Minibinder design against a bacterial Activator of Hsp90 ATPase 1 family protein

The binder covered a greasy helical stretch on the target, a bacterial Activator of Hsp90 ATPase 1 family protein, along with a neighbouring cleft lined by aromatic and polar side chains. All structures and binding outcomes here were computed, and none came from an assay.

Target sequence: MKKSVITATLKTDIKKVWEVVTNNNEYEWRSDLSKIDVSADGNSFMEYTKDNFTTEFNITLKKPYERYEFDMTNKNMKGHWIGVFTPVNNGTKIEFTEEVSVNNPLMNLFAGLYIKKQQLVYIADLRKKLDEI

Starting binder, 85 residues: NNGLSDEDTEILIRVSLRLIKVLDRVLENGEELDFDEVLRVLRKEGGITFEQFEKLIKNLFKAEKYTSELKEKMFKVMDKMFAVR

The predicted pose of the binder on its target:
């Protein structure tokens, strides 16, 4: 199990932050994706990378303006994501946790570097979408 | 470069690129990684154990001079394994 946590304090109101993070139909702000397909009932979605590699996501908890969780799977990994949102003076604190199950020591070694890099990309994309940078 | 000569650093980069190729094949095909293959590459190409490789690669990724291409290749291959939000 590899676990990585990123925190940030955003200047944007929690309702707007929540809307952007949880609206899987509006994804053009994500620099790492080509497409998101959302299921008819809205409880799962499929992300496509720029090279059309796919990952399936299943929402496991959605507590508005507080907590958002999903499982993810593809042919190479299983994982779980936890998003915690807290209102603060003049904005929103976020804490996003990625948990990935890998059985392979070599993949384990590279996963830590990769996950942290991708978390930083996500936060930068989010800040740009929110007009904070 | 604390603890590594330039020659040793180049060997480590070459070994790492070889292992990234192994990962790329494995991840592209959804295969199970043969860890004995990893150990053979490390021993034959670098003369090191996996434990030694772990310590060295973490330090190498901090060094800007030799790692930019390696980081890019590793990140591209790892896109096949992860979705991160």
């Amino acid at each position: 199990m590899k676990k990585s946590v990123i925190t940030a304090t955003l200047k944007t109101d929690i309702k707007k932050v929540w809307e952007v993070v949880t609206n899987n139909n509006e994804y053009e702000w994500r620099s790492d994706l080509s497409k998101i397909d959302v299921s008819a009932d809205g409880n799962s979605f499929m992300e496509y990378t720029k090279d059309n590699f796919t990952t399936e996501f299943n929402i496991t908890l959605k507590k508005p303006y507080e907590r958002y969780e999903f499982d993810m799977t593809n042919k190479n990994m299983k994982g779980h994501w936890i998003g915690v949102f807290t209102p603060v003076n003049n904005g929103t604190k976020i804490e996003f946790t990625e948990e990935v199950s890998v059985n392979n020591p070599l993949m384990n070694l590279f996963a830590g570097l990769y996950i942290k890099k991708q978390q930083l990309v996500y936060i930068a994309d989010l800040r740009k979408k929110l007009d904070e940078i | 470069n604390n603890g590594l000569s330039d020659e040793d650093t180049e060997i480590l980069i070459r070994v790492s690129l070889r292992l990234i190729k192994v990962l790329d094949r494995v991840l592209e095909n959804g295969e199970e990684l043969d860890f004995d293959e990893v150990l053979r590459v490390l021993r034959k190409e670098g003369g090191i154990t996996f434990e030694q490789f772990e310590k060295l690669i973490k330090n190498l990724f901090k060094a800007e001079k030799y790692t930019s291409e390696l980081k890019e290749k590793m990140f591209k291959v790892m896109d096949k394994m992860f979705a991160v939000r």

At the start, the binder's first and third helices lay against target Leu106, Leu109 and Phe110, and its fourth helix reached target Tyr114. Its tail, residues 81 to 85, ran across the target's strands. Each step changed the parent sequence, meaning the best binder up to that point.

Step 1. Once L23Y/E28D/F82L was in the sequence, predicted affinity was lower. In the first helix, Tyr23 hydrogen-bonded to target Asn104 but gave up the leucine's contact with target Phe110, which binder Ile20 also lost. In the tail, Leu82 traded target Val100 and Ile115 for Met77 and Val102. Position 28 had no lasting contact either way. Poorer coverage of Phe110 may have outweighed the new polar bond.

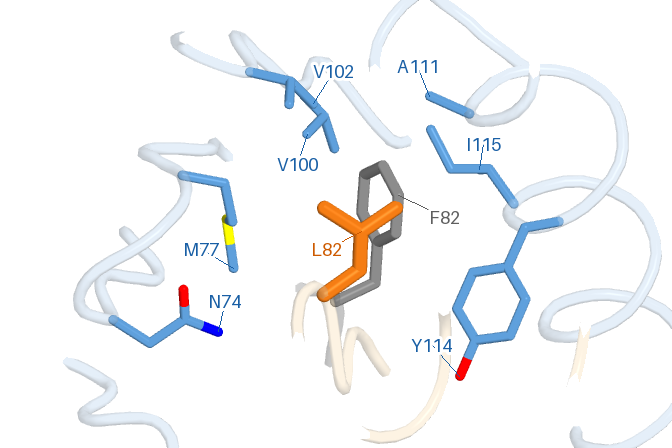
F82L near target Met77, Val100 and Tyr114, with the old side chain gray, the new one orange and target residues blue. Each close-up shows one of several predicted models, with close polar atoms joined by dashes; the text counts only contacts that most of the models share.

Step 2. Checked in silico, I20L/L60A/A83N looked like a binder upgrade and became the parent sequence. Ala83 had only rested on target Thr55 and Phe57, whereas Asn83 hydrogen-bonded to target Glu47 and Thr55 and touched Thr49. An amide plausibly suited this polar patch of strand. Leu20 stayed on target Phe110, now joined by binder Ser16 and Ile57, while position 60 remained off the interface. The gain could not be assigned to one change.

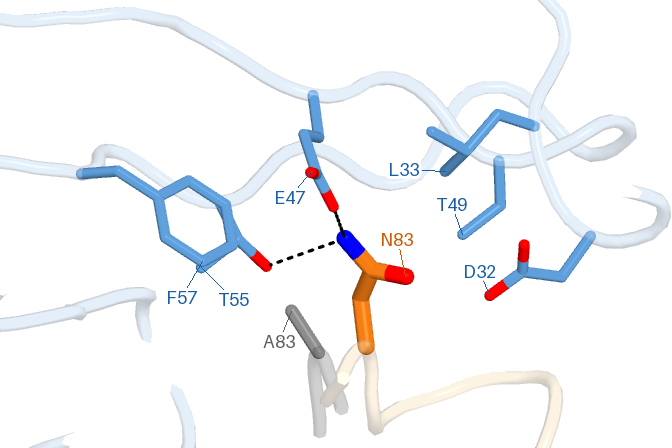
A83N beside target Glu47, Thr49, Thr55 and Phe57.

Step 3. Engineered into the parent sequence, S16E/F50M/I57L loosened predicted binding. Glu16 left target Phe110, a poor partner for a carboxylate. In the third helix, Met50 kept the phenylalanine's contacts with target Pro105 and Leu109, but Leu57 lost Leu109. Binder Leu19, Leu20 and Val22 also came away, suggesting that the first helix had slipped.

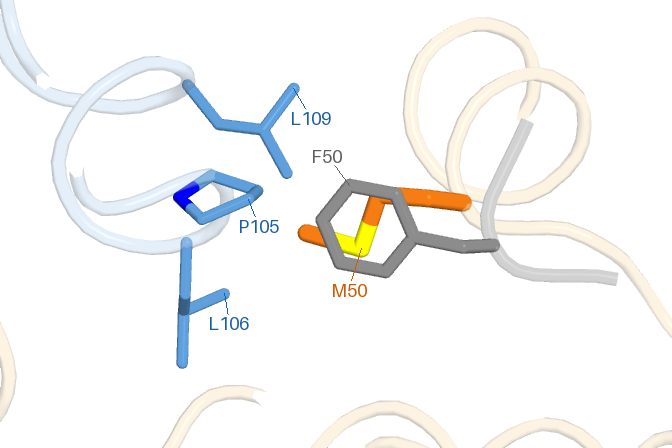
F50M by target Pro105, Leu106 and Leu109, with the old binder laid onto the new pose.

Step 4. In simulations of the complex, the L20R/F50Y/I57Y variant was predicted to bind far less favorably than the parent sequence. Arg20 did not keep the leucine's contact with target Phe110, and its first-helix neighbours Ser16, Leu19 and Val22 lost their partners too. Tyr50 hydrogen-bonded to the backbone of target Pro105 but left Leu109, while Tyr57 retained the isoleucine's contacts. A charge facing the greasy patch was a likely cost.

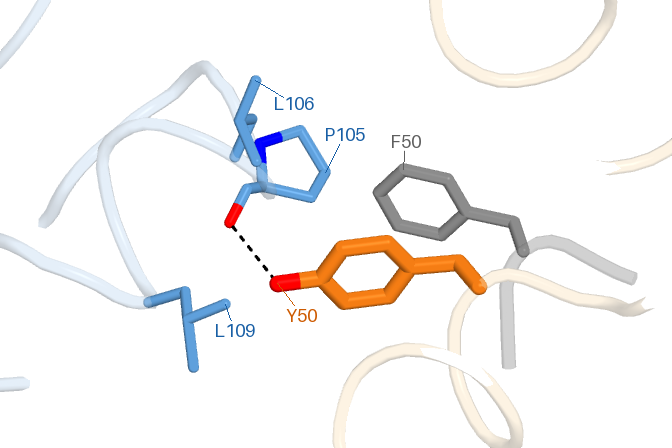
F50Y by target Pro105, Leu106 and Leu109, with the old binder laid onto the new pose.

Step 5. With R18K/F82V/N83A in place, expected affinity was about the same, and the parent sequence was kept. Position 18 had no lasting target contact. Val82 held target Met77 and a backbone hydrogen bond to Tyr114 but lost the ring's wider reach, and Ala83 gave up the bond to target Glu47. The contacts did not explain why these losses cost so little.

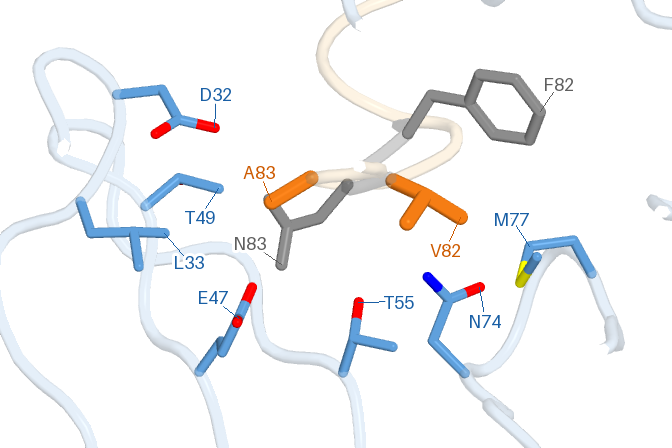
F82V/N83A near target Glu47, Thr49, Thr55 and Met77.

Step 6. On computed binding, L12V/L33F/E54K looked like an upgrade, and it was carried forward. Phe33, in the loop after the first helix, kept the leucine's contacts with target Pro105 and Leu106 and added Asn104. Lys54 lay on target Leu109 as the glutamate had, and position 12 stayed away from the target. The larger ring may have helped, though no change was tested alone.

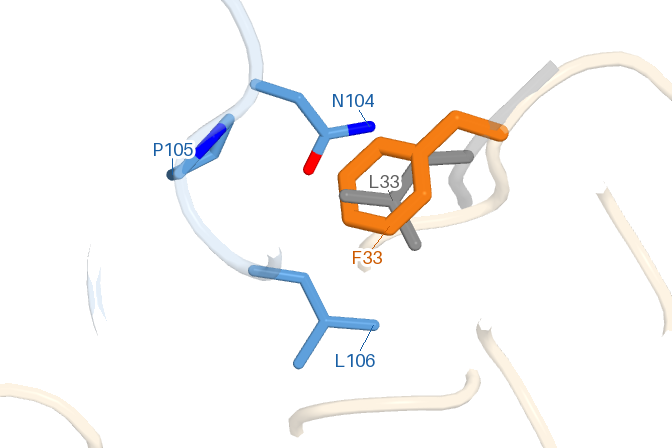
L33F against target Asn104, Pro105 and Leu106.

Step 7. Introducing L19Y/V84D/R85M sharply weakened predicted binding and left no reliable model of the complex. In the parent sequence, Leu19 had touched target Leu106, and Val84 had sat against target Met72, Glu98 and Gln118. Arg85 had paired with target Glu47 and hydrogen-bonded to Asn24 amid aromatic rings. Methionine could not form that ion pair, and Asp84 may have been repelled by Glu98.

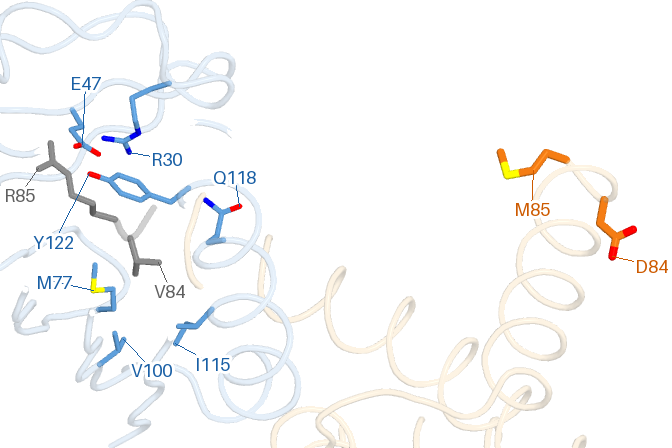
V84D/R85M near target Glu47, Ile115, Gln118 and Tyr122, with the variant laid onto the earlier pose.

Step 8. The L20I/K80R/N83A variant was predicted to bind less favorably than the parent sequence. Ile20 lost the leucine's contact with target Phe110, as did binder Ser16, and Ala83 again dropped the hydrogen bond to target Glu47. Position 80, ending the fourth helix, only grazed the target with either side chain. Since Ala83 had been tolerated in step 5, the loss around Phe110 may have mattered more.

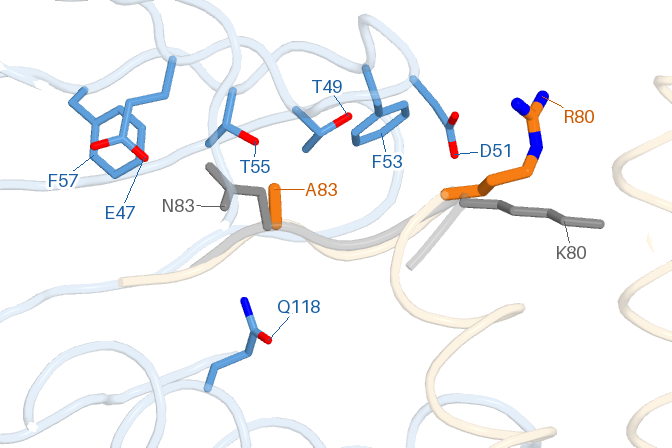
K80R/N83A near target Glu47, Thr49, Asp51 and Phe53.

Step 9. Once S5T/F33L/F82V was introduced, predicted affinity was essentially unchanged, so the parent sequence stayed. Position 5 lay off the interface, and Leu33 touched the same target residues as the phenylalanine, casting doubt on the ring's part in step 6. Val82 kept only target Tyr114, while binder Met78 picked up Ala111. Position 82 again appeared to tolerate a smaller hydrophobic side chain.

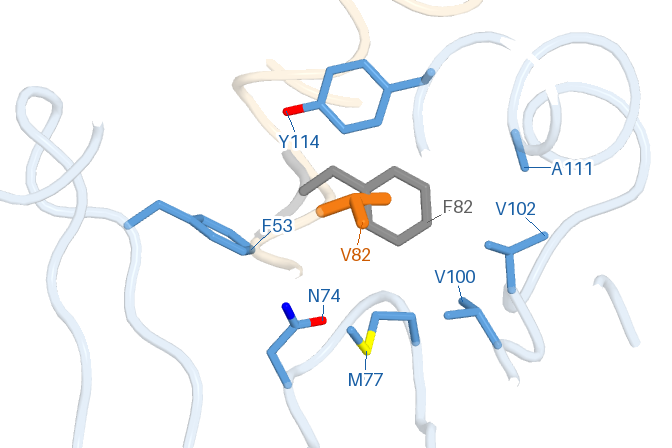
F82V near target Met77, Val100, Val102 and Tyr114.

Step 10. Checked in silico, M81E looked like a binder upgrade and became the parent sequence. At the start of the tail, Met81 had leaned on target Met107. Glu81 instead formed a salt bridge with target Lys75 and lay against target Phe53, keeping the backbone hydrogen bond to Asn76. Binder Leu27 and Met78 took over Met107. This lone change earned the credit, probably by adding a charge pair while Met107 stayed covered.

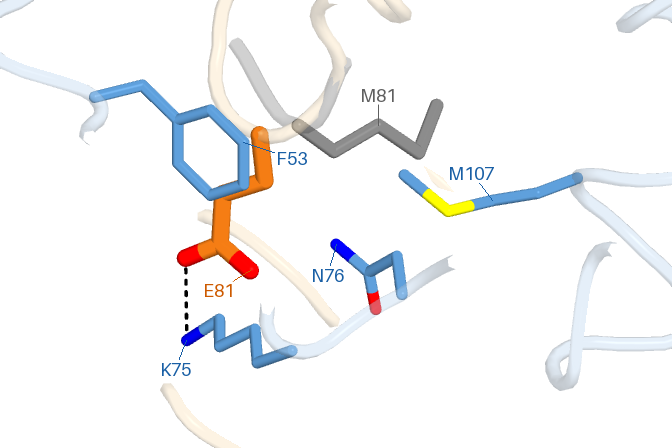
M81E among target Phe53, Lys75, Asn76 and Met107.

Step 11. Built into the parent sequence, L20I/E81Q/R85A greatly loosened modelled binding. Ala85 touched only target Phe53, abandoning the arginine's bonds to Glu47 and Asn24 and its aromatic surroundings. Neutral Gln81 lost the salt bridge to target Lys75, while Ile20 stayed on Phe110. The tail had lost both of its ion pairs, a likely reason for the drop.

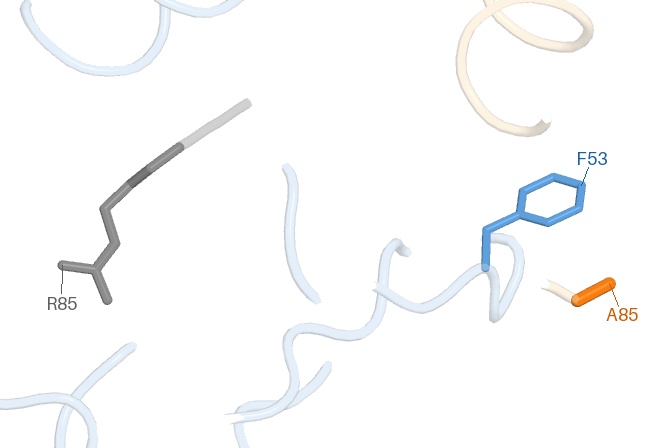
R85A beside target Phe53, with the old binder laid onto the new pose.

Step 12. In simulation, the L19W/F33H/N83Q variant was expected to bind far less favorably, with no dependable placement on the target. Leu19 and Phe33 had both covered target Leu106, where tryptophan added bulk and histidine added polarity. Asn83 had hydrogen-bonded to target Glu47 and Gln118, and the longer glutamine may have fitted poorly there. The three effects could not be separated.

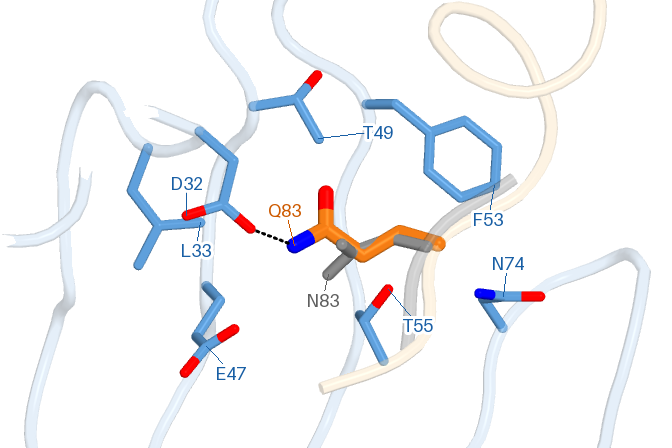
N83Q near target Glu47, Thr49, Phe53 and Thr55.

Step 13. With L23F/L27F/R85K in the sequence, expected affinity was much lower, and no convincing complex emerged. Both first-helix leucines had rested on target Met107, which two rings may have crowded. Lys85 kept the positive charge but lacked arginine's flat guanidinium group, which can lie against aromatic rings and donate hydrogen bonds in several directions.

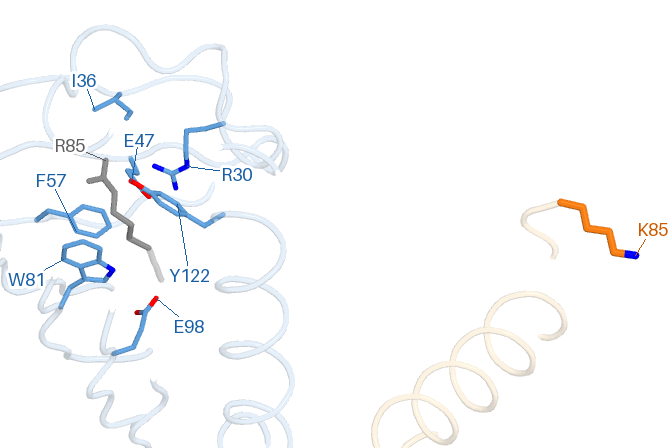
R85K near target Glu47, Phe57, Trp81 and Tyr122, with the variant laid onto the earlier pose.

Step 14. Assessed by computation, L19R/F33Y/F75M looked like a severe downgrade, and its docking was uncertain. Arg19 and Tyr33 put a charge and a hydroxyl where nonpolar side chains had met target Leu106. In the fourth helix, Met75 replaced a ring that had spanned target Leu113, Tyr114 and Lys117. Any of these could have weakened the hydrophobic face.

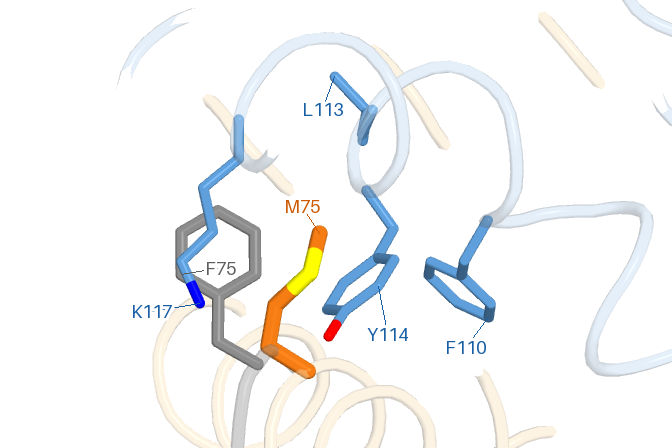
F75M near target Phe110, Leu113, Tyr114 and Lys117.

Step 15. Engineered into the parent sequence, S16A/L20R/F33M greatly weakened predicted binding. Positions 16 and 20 both left target Phe110, and Met33 lost the ring's contacts with target Pro105 and Leu106. Binder Leu19 and Leu23 let go as well. As in step 4, arginine at 20 coincided with the first helix pulling away, consistent with a need for nonpolar contact there.

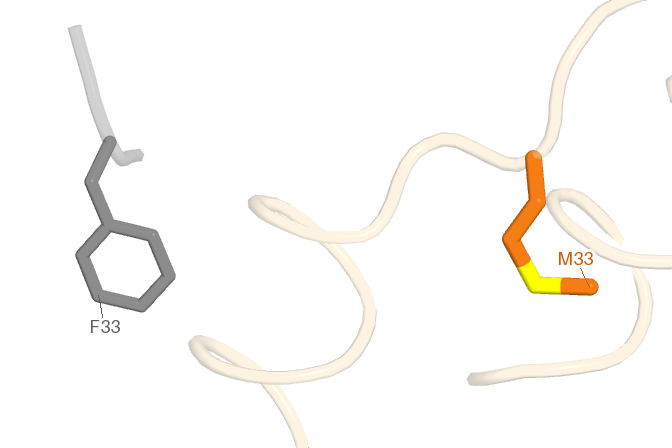
F33M with the old binder laid onto the new pose, and no target residue near enough to draw.

Step 16. In the modelled complex, the Y66T/D79P/E81Q variant was predicted to bind far less favorably than the parent sequence. Thr66, in the loop before the fourth helix, lost the tyrosine's contact with target Leu113. Pro79 gave up the aspartate's hydrogen bond to target Tyr114 and salt bridge to Lys117, and may have distorted that helix. Gln81 still reached target Lys75, but with a hydrogen bond in place of the ion pair.

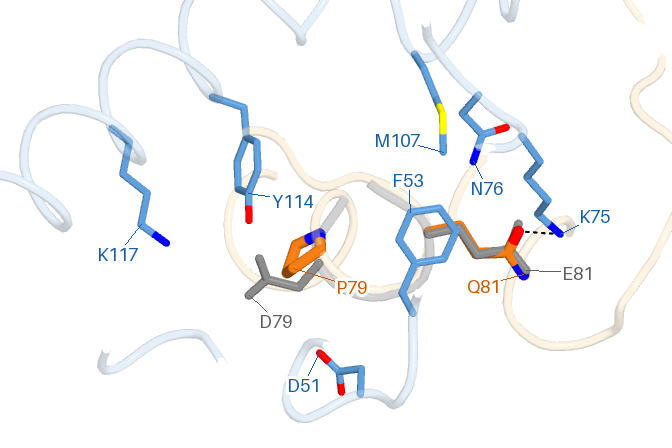
D79P/E81Q near target Asp51, Lys75, Tyr114 and Lys117.

Step 17. Once R85N was in the sequence, predicted affinity was far lower, and the binder had no reliable position. Arg85 had reached target Glu47 and Asn24 while lying among Phe45, Phe57, Phe70, Trp81 and Tyr122. Asparagine was presumably too short, and it carried no charge. This single change showed that the prediction depended heavily on the arginine, despite the like charge of target Arg30 nearby.

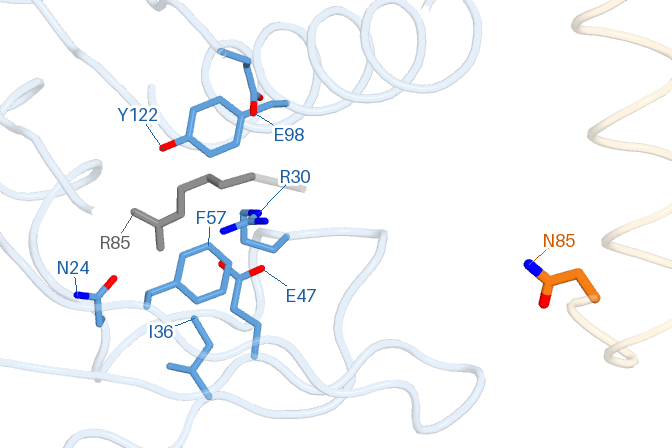
R85N near target Asn24, Arg30, Glu47 and Tyr122, with the variant laid onto the earlier pose.

Step 18. Checked in silico, L19W/L27K/V84Q looked like a major downgrade and gave no trustworthy complex. Trp19 again added bulk at target Leu106, and Lys27 put a charge where leucine had met target Met107. Val84 had nestled among target Met72, Met77 and Ile115, a spot that probably suited a small nonpolar side chain better than glutamine.

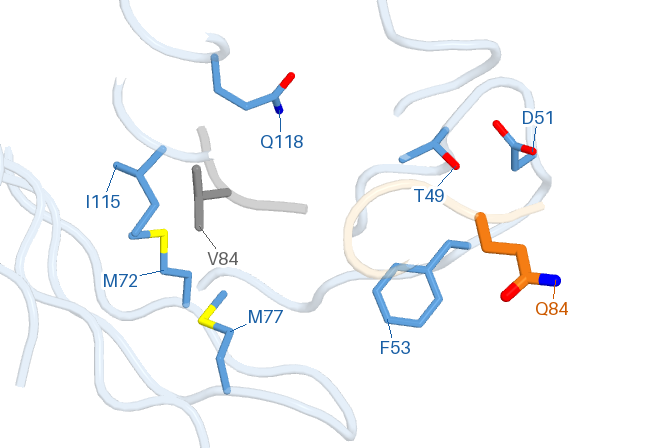
V84Q near target Met72, Met77, Ile115 and Gln118, with the variant laid onto the earlier pose.

Step 19. Added to the parent sequence, L19I/K80M/E81P sharply loosened predicted binding and left the docking unresolved. Proline at 81 removed the charge that had paired with target Lys75 and may have bent the tail away from Asn76. Ile19 altered the shape facing target Leu106, while Lys80 had only brushed the target. The Leu19 changes never came alone, so their share remained uncertain.

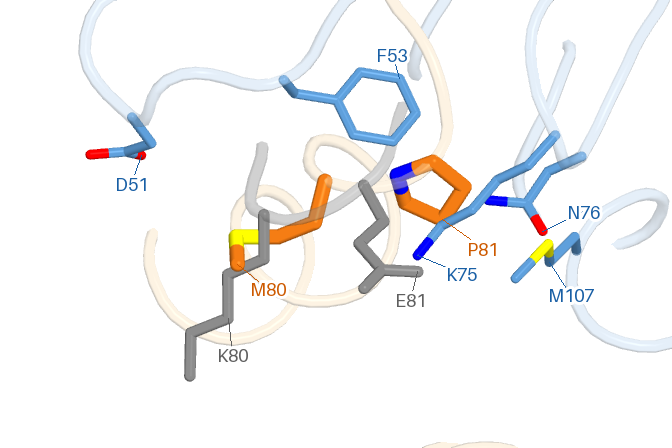
K80M/E81P near target Asp51, Phe53, Lys75 and Asn76.

The best design was that of step 10, carrying L12V/I20L/L33F/E54K/L60A/M81E/A83N. It was predicted to bind far better than the start, with a confidently modelled interface.

Final sequence: NNGLSDEDTEIVIRVSLRLLKVLDRVLENGEEFDFDEVLRVLRKEGGITFEQFKKLIKNAFKAEKYTSELKEKMFKVMDKEFNVR

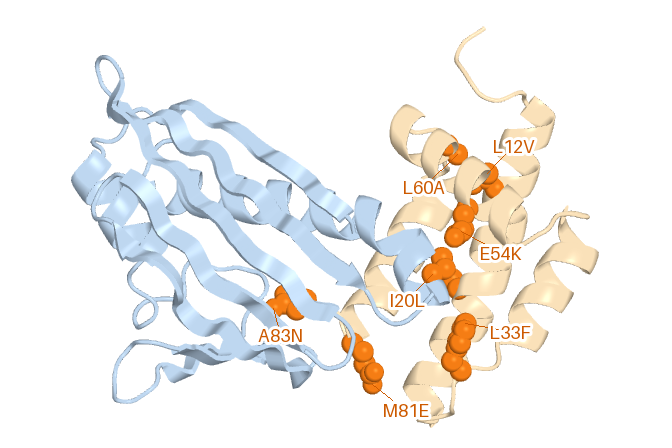
The final complex, with the target pale blue, the binder pale orange and side chains differing from the start as orange spheres.

For this target, the predictions favored a tail anchored by binder Arg85, paired with target Glu47 inside the aromatic cleft, and by Glu81, paired with target Lys75. These were the only positions tested alone. Between them, the models favored a small nonpolar Val84 and accepted phenylalanine or valine at 82. Asn83 supplied hydrogen bonds, though its benefit was less certain.

On the target's helical stretch from Pro105 to Tyr114, the predictions favored a continuous nonpolar face: binder leucines at 19, 20, 23 and 27, phenylalanine or leucine at 33, and Phe50, Ile57 and Phe75. Binder Asp79 added polar bonds to target Tyr114 and Lys117. Judging mostly from combined changes, the things to avoid were charges or bulky rings on the first helix's contact face, polar residues at 84, proline at 79 or 81, and any of the tested replacements for Arg85, including lysine.